The starting design is a 122-residue nanobody directed at the bacterial large ribosomal subunit protein bL21. Its CDR2 runs alongside a target strand, pairing backbone to backbone, while CDR3 rests against a neighbouring loop. All structures and binding effects described here are computed, not measured.

Target sequence: MYAVIKTGGKQYRVRQGQTLRIESLNLNEGDNVEFDQVLMVGEGESVTLGTPVVEGAKVAATVLGNGRGKKVTIIKFRRRKNKSRSKQGHRQNYTEVEITGISA

Starting nanobody: DVQLVESGGGLVQPGGSLRLSCAASGFSISTYDVGWFRQAPGKEREFIGAISWRLGIRFYAVSEKGRFTISRDNSKNTLYLQMNSLRPEDTAVYYCAAAGYDLYRGEDAEYWGQGTLVTVSS

In silico complex, binder last:
């Protein structure tokens, strides 16, 4: 059984036991996480698609730790007036989790 | 005009269950990070868990060990904390909190409720 989840504007195809890096939450090792935005659930050739999420589906995970990823560089072309500091080169922190279960 | 109002606190026996409610007004909880904290007498405020609307997740501090469940009802603009298997160590004032984003472990909340007292005692 696998699921496609959406978190932090990104989609992930996950299975139980898989590790995943998500946007940092500065959580402690052992803390529990539940993903509510499950876009689809698959088992073999059977697929359940959400509209936009699969009602009642949940993906559970446990925090393995936090870390620092590579810097995200965005090439800005034709920037308008709003010159936000989104490209300040801040290192993206992450929280690593292990998928502990998928329920639908 | 923003308010968070907790209710459902009270005296409960060890091993009991209690559901706290937090009614929000002046904003929609579906677009805020919302969560629960508690503070026992003489202790620092402790994070219990939260819902991140931006990340689409719920998360819980390991210290509660699965006894607590956070949920929300967007149609009632209300956040809930279901507490099971209560212990005397759970005695505290329970606060709900909200932030536009990144409501986790720290004191970063934009809005706090006034708190509701939960006493777990024989």
């Amino acid at each position: 059984m696998y699921a496609v989840i959406k978190t932090g504007g990104k989609q992930y195809r996950v299975r139980q036991g898989q590790t995943l890096r998500i946007e940092s939450l500065n959580l402690n090792e052992g803390d529990n996480v539940e993903f509510d935005q499950v876009l689809m659930v698959g088992e073999g050739e059977s697929v359940t698609l959400g509209t936009p999420v699969v009602e009642g589906a949940k993906v559970a995970a446990t925090v393995l730790g936090n870390g620092r990823g590579k810097k995200v560089t965005i090439i800005k072309f034709r920037r308008r007036k709003n010159k936000s500091r989104s490209k300040q080169g801040h290192r993206q922190n992450y929280t690593e989790v292990e998928i502990t279960g998928i329920s639908a | 005009d923003v308010q968070l109002v907790e209710s459902g606190g009270g005296l409960v026996q060890p091993g009991g269950s209690l559901r706290l409610s937090c009614a929000a007004s002046g904003f929609s909880i579906s677009t805020y990070d919302v969560g629960w904290f508690r503070q026992a007498p003489g202790k620092e405020r402790e994070f219990i868990g939260a819902i991140s609307w931006r990340l689409g997740i719920r998360f819980y501090a390991v210290s509660e060990k699965g006894r607590f469940t956070i949920s929300r009802d967007n149609s009632k603009n209300t956040l809930y904390l279901q507490m099971n298997s209560l212990r005397p160590e759970d005695t505290a004032v329970y606060y709900c909190a909200a932030a536009g984003y990144d409501l986790y472990r720290g004191e970063d909340a934009e809005y706090w409720g006034q708190g509701t007292l939960v006493t777990v005692s024989s």

Residues are numbered sequentially along each chain, not by an antibody scheme. Binder Gly56, Arg58 and Tyr60 form backbone hydrogen bonds with target Asp36, Glu34 and Asn32, respectively. Binder Leu55, Ile57 and Phe59 cover a hydrophobic patch made of target Leu25, Leu27, Val33 and Phe35. Every substitution is made in the binder, and each variant is compared with its parent, the best design so far.

Tyr104 in CDR3 lies against target Leu25 and Asn26. Does Tyr104→Trp reduce affinity?

Prediction: Yes, affinity seems to decrease, and the variant has no reliable binding pose. The larger indole may fit poorly against this target loop.

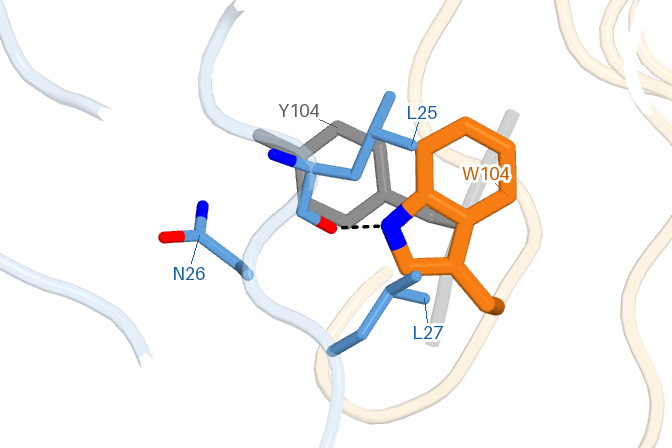
Tyr104→Trp, with the old side chain in gray, the new one in orange, and target Leu25, Asn26 and Leu27 in blue. The close-ups each come from a single predicted structure, whose polar contacts are dashed; a bond that most other predictions lack is treated as absent in the text.

In CDR2, Gly56 pairs with the backbone of target Asp36, and Ile57 touches target Leu25, Val33 and Phe35. Is Gly56→Asn/Ile57→Tyr likely to gain or lose affinity?

Prediction: Likely to lose affinity. The binder cannot be placed with confidence. Tyrosine may crowd the hydrophobic patch, though either substitution could be responsible.

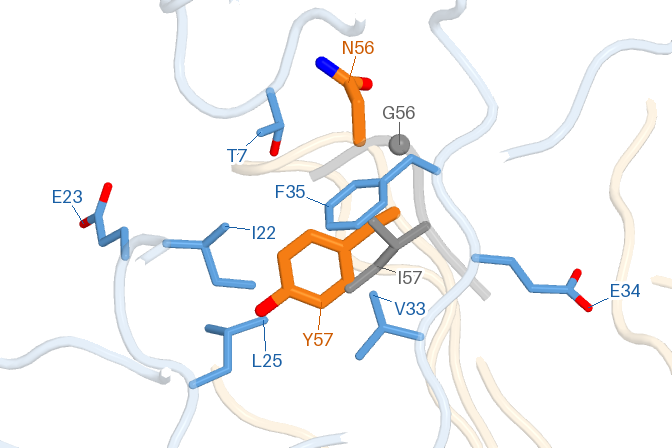
Gly56→Asn/Ile57→Tyr near target Leu25, Val33, Glu34 and Phe35.

Leu55 contacts target Glu23 and Leu25 and makes a backbone hydrogen bond to target Thr7, while Phe59 covers target Leu27 and Val33. How does Leu55→Lys/Phe59→Gln look for binding?

Prediction: Poor; binding deteriorates, and no dependable pose emerges. Making both side chains polar probably weakens the hydrophobic cover.

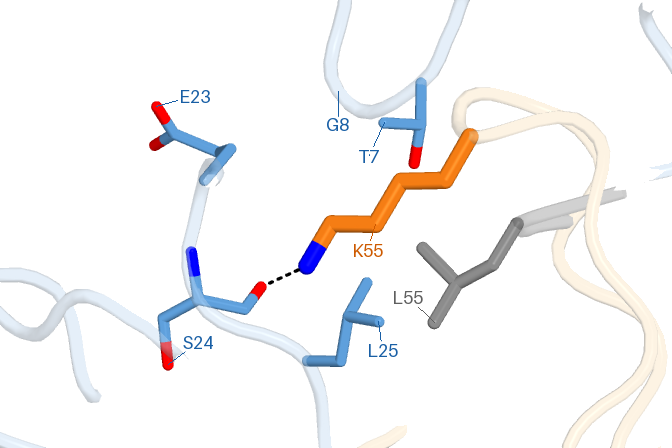
Leu55→Lys beside target Thr7, Glu23 and Leu25.

Arg54 in CDR2 forms a salt bridge with target Glu23. Does Arg54→Leu favour or disfavour binding?

Prediction: It disfavours binding, leaving the pose uncertain. Leucine cannot pair with a carboxylate, which suggests that the salt bridge matters.

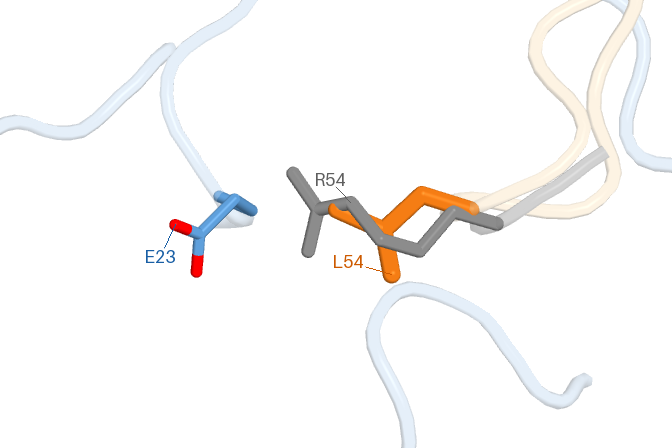
Arg54→Leu next to target Glu23.

Phe59→Leu replaces the ring on target Leu27 and Val33 with a smaller, branched side chain. Variant and parent bind about equally: true or false?

Prediction: False; the variant binds better and becomes the parent. Leu59 touches the same two residues. It may fit more comfortably, but the contacts alone do not explain the gain.

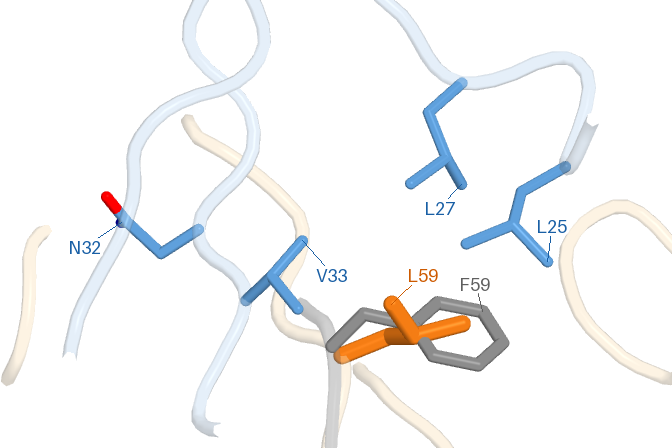
Phe59→Leu among target Leu25, Leu27, Asn32 and Val33.

Leu55 sits against target Glu23 and Leu25, its backbone bonded to target Thr7. Is Leu55→Ser an improvement over the parent?

Prediction: No, it is a large step backward, with no trustworthy pose. Serine keeps the backbone atoms, so the likely cost is the loss of leucine's nonpolar bulk.

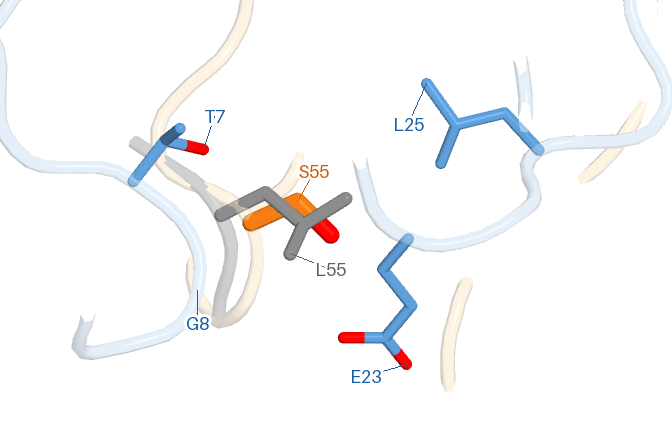
Leu55→Ser laid onto the parent's pose, with target Thr7, Gly8, Glu23 and Leu25.

Ile57 now touches target Val33 and Phe35, and Leu59 touches target Leu27 and Val33. Does Ile57→Tyr/Leu59→His reduce affinity?

Prediction: Yes, affinity seems to fall sharply, and the binder's placement becomes unclear. Two rings bearing polar groups probably suit this greasy patch badly, though their effects cannot be separated.

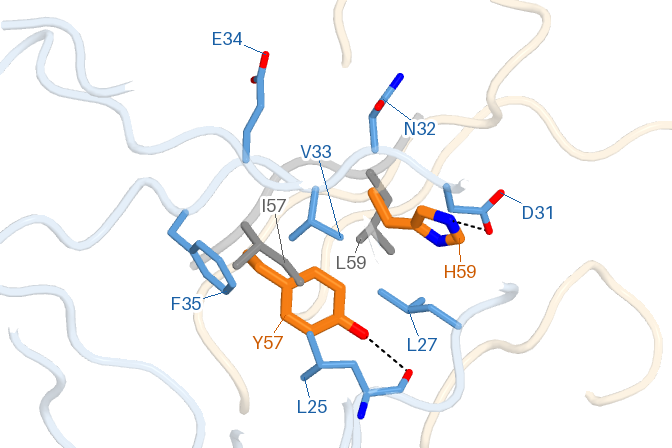
Ile57→Tyr/Leu59→His over target Leu25, Leu27, Val33 and Phe35.

Trp53 in CDR2 has no consistent target contact. Tyr104 lies along target Leu25, Asn26 and Leu27, hydrogen-bonding to the Leu25 backbone. Is Trp53→Glu/Tyr104→Arg likely to gain or lose affinity?

Prediction: Likely to gain affinity, and both substitutions are carried forward. Glu53 only grazes target Gln37, whereas Arg104 rests on target Leu27 and Asn28 and takes over a salt bridge to target Asp31 from binder Arg105. Binder Asp102 gains packing and a hydrogen bond with target Asn26, and Leu59 trades target Val33 for Asp31. Arg104 looks the likelier contributor, but this variant does not isolate it.

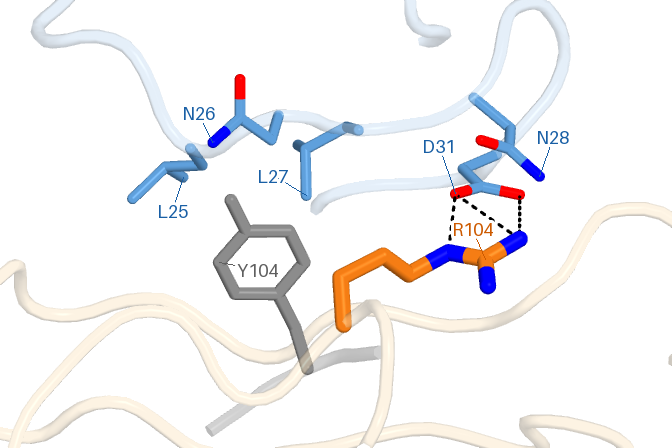
Tyr104→Arg beside target Leu25, Asn26, Leu27, Asn28 and Asp31.

Leu59→Thr puts a small polar side chain where leucine meets target Leu27 and Asp31. Variant and parent bind about equally: true or false?

Prediction: True, about equally, and the parent keeps Leu59. Thr59 touches target Leu27 and Val33, while binder Asp102 loses hold of target Asn26. Threonine's methyl group may supply enough packing here.

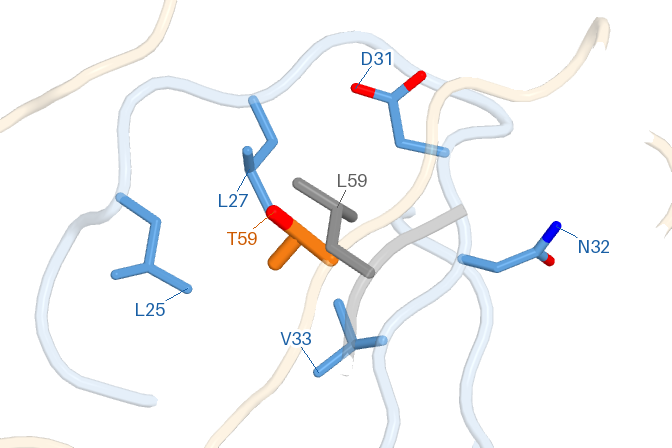
Leu59→Thr near target Leu27, Asp31 and Val33.

Arg54 still pairs with target Glu23. Is Arg54→His an improvement over the parent?

Prediction: No, it is a step backward. His54 merely brushes target Gly8, and binder Asp102 stops packing against target Asn26. Shorter and mostly uncharged, histidine apparently cannot replace the salt bridge.

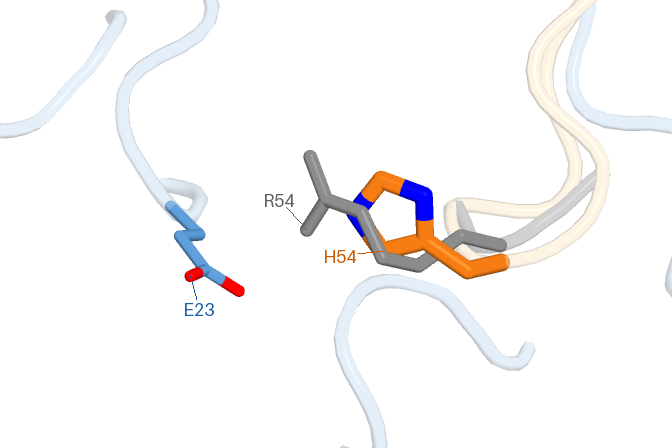
Arg54→His next to target Glu23.

Leu59 contacts target Leu27 and Asp31, while Arg104 lies on target Leu27 and Asn28 and pairs with Asp31. How does Leu59→Phe/Arg104→Glu look for binding?

Prediction: Poor; binding deteriorates. Phe59 covers target Leu27 and Val33, but Glu104 scarcely reaches target Leu25 and Asn26. Binder Arg105 recovers the bridge to target Asp31, while Asp102 lets go of target Asn26. Placing a negative charge near the target's Asp31 is a plausible cause.

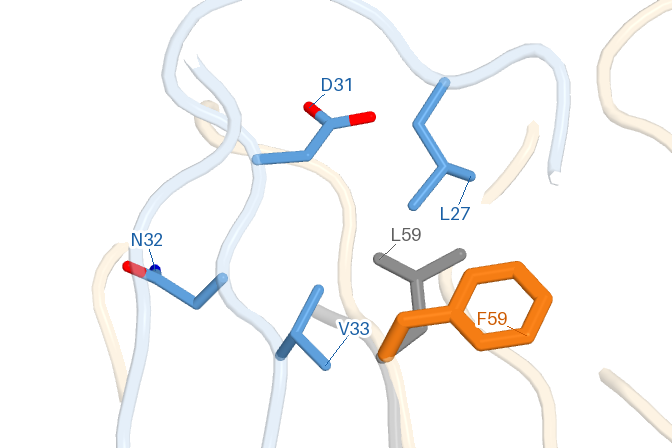
Leu59→Phe among target Leu27, Asp31, Asn32 and Val33.

Binder Arg58 pairs with the backbone of target Glu34 and forms a salt bridge with target Asp36, close to the target's like-charged Lys58. Arg105 in CDR3 only skims target Asn26. Does Arg58→His/Arg105→Tyr favour or disfavour binding?

Prediction: It disfavours binding. His58 keeps the backbone pairing but offers target Asp36 only a hydrogen bond, Tyr105 makes little contact, and binder Asp102 loses target Asn26. The salt bridge may be worth more than relief from the nearby lysine.

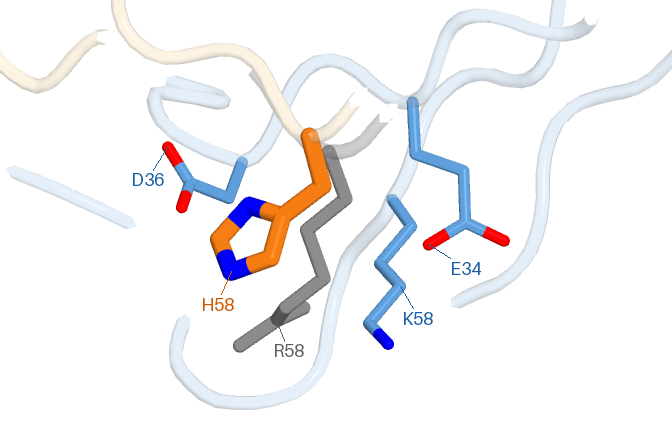
Arg58→His with target Glu34, Asp36 and Lys58.

Arg54→Glu/Arg104→Glu reverses the charges paired with target Glu23 and Asp31. Variant and parent bind about equally: true or false?

Prediction: False; the variant binds far worse and finds no convincing pose. Two attractions have probably become repulsions.

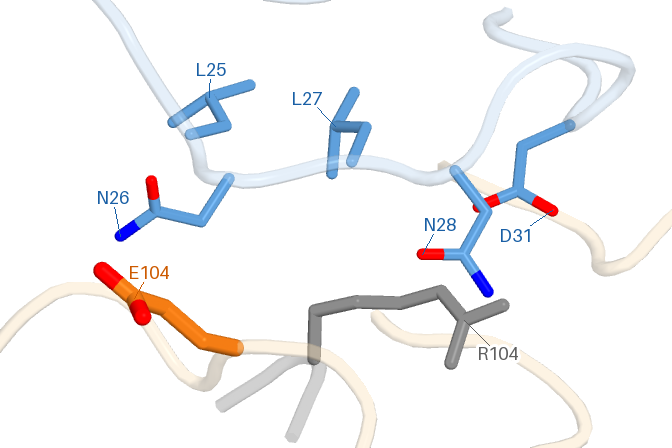
Arg104→Glu laid onto the parent's pose, with target Leu27, Asn28 and Asp31.

Arg54 and Arg58 form salt bridges with target Glu23 and Asp36. Is Arg54→Tyr/Arg58→Phe an improvement over the parent?

Prediction: No, it is a step backward. Tyr54 touches and hydrogen-bonds to target Glu23, and Phe58 leans on target Asp36 with its backbone pairing intact. Binder Asp102 again loses target Asn26. Neutral rings reach the same acids but seem not to make up for the missing charges.

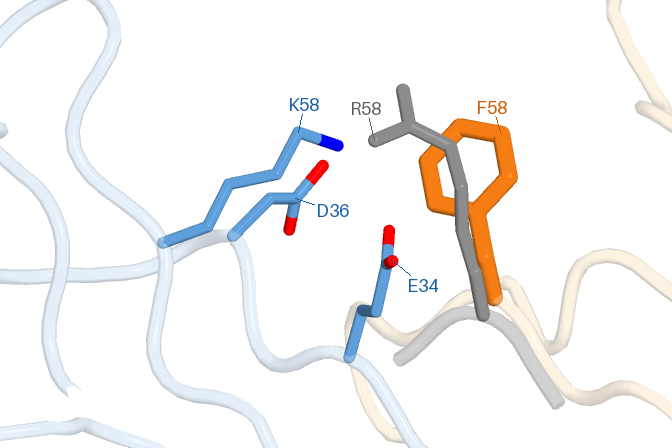
Arg58→Phe with target Glu34, Asp36 and Lys58.

Asp108 in CDR3 makes no lasting contact with the target. Does Asp108→Asn reduce affinity?

Prediction: No, affinity seems to increase, and this variant becomes the parent. Asn108 also stays clear of the target, but binder Arg105 gains a hydrogen bond to the backbone of target Asn26 as Asp102 stops packing there. The effect looks indirect: removing a negative charge may reposition CDR3 or ease its approach to an acidic surface.

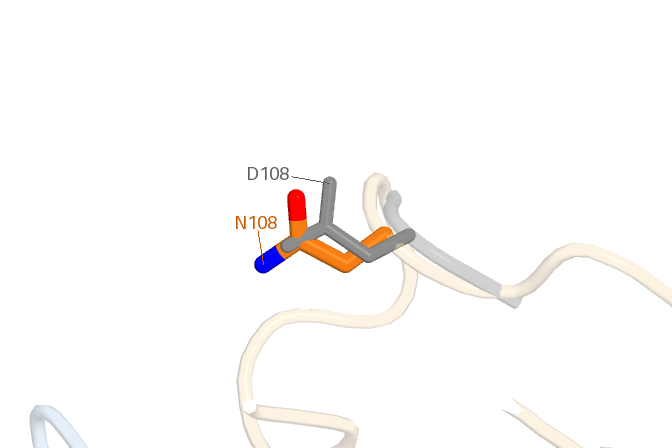
Asp108→Asn, with no target residue close enough to be drawn.

Gly56 pairs with the backbone of target Asp36, and Leu59 touches target Leu27 and Asp31. Is Gly56→His/Leu59→Phe likely to gain or lose affinity?

Prediction: Likely to gain affinity, and both substitutions are kept. His56 preserves the backbone bond and adds packing and a hydrogen bond with target Gln37. Phe59 spans target Leu25, Leu27 and Val33. Since leucine outdid phenylalanine earlier, His56 may drive the gain, although the ring could also fit better in its changed surroundings.

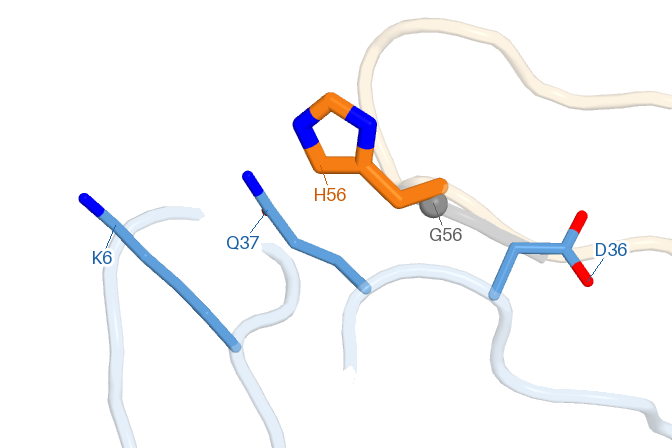
Gly56→His near target Lys6, Asp36 and Gln37.

Arg104 lies across target Leu27 and Asn28 and pairs with target Asp31. How does Arg104→Leu look for binding?

Prediction: Very poor; binding deteriorates greatly. Leu104 holds no consistent contact, and CDR2 suffers too: Leu55 loses target Glu23, Arg58 its bridge to target Asp36, and Phe59 target Leu25. Arg104 may therefore help seat the whole interface.

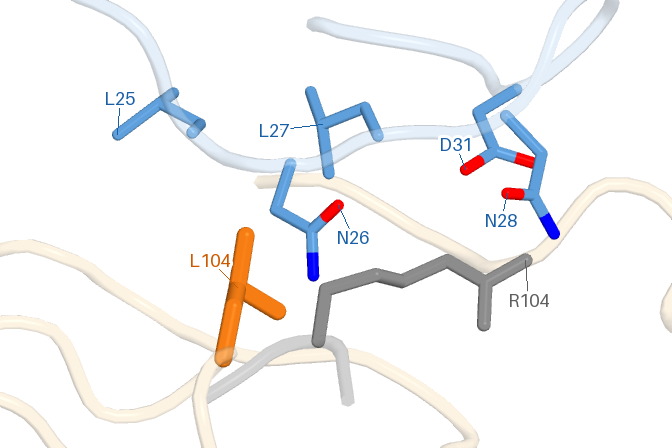
Arg104→Leu beside target Leu27, Asn28 and Asp31.

The best design overall carries Trp53→Glu/Gly56→His/Tyr104→Arg/Asp108→Asn, with position 59 back at phenylalanine. It is predicted to bind far better than the starting design, through a confidently modelled interface.

Final nanobody: DVQLVESGGGLVQPGGSLRLSCAASGFSISTYDVGWFRQAPGKEREFIGAISERLHIRFYAVSEKGRFTISRDNSKNTLYLQMNSLRPEDTAVYYCAAAGYDLRRGENAEYWGQGTLVTVSS

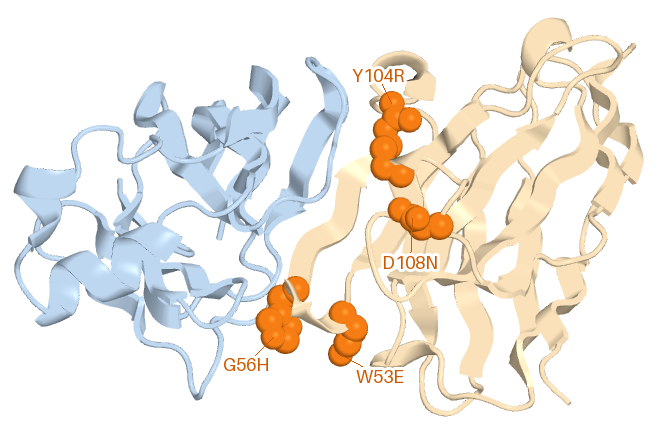
The final complex, with the target in pale blue, the binder in pale orange and side chains that differ from the start as orange spheres.

For this target, the predictions favour backbone pairing through binder positions 56, 58 and 60, beside a hydrophobic centre of Leu55, Ile57 and position 59. That last position has some latitude, accepting leucine, threonine or phenylalanine depending on context. Around the centre, they favour arginines at 54, 58 and 104, facing target Glu23, Asp36 and Asp31. Neutral asparagine is preferred to aspartate at 108, and His56 and Arg105 add hydrogen bonds to the target's loops.

The predictions argue against removing or reversing the charges of those three arginines, shrinking Leu55 to serine, or putting tryptophan at 104. Tyrosine at 57 and histidine or glutamine at 59 also look risky, although that evidence, like the evidence for His56 and Arg58, comes only from paired substitutions.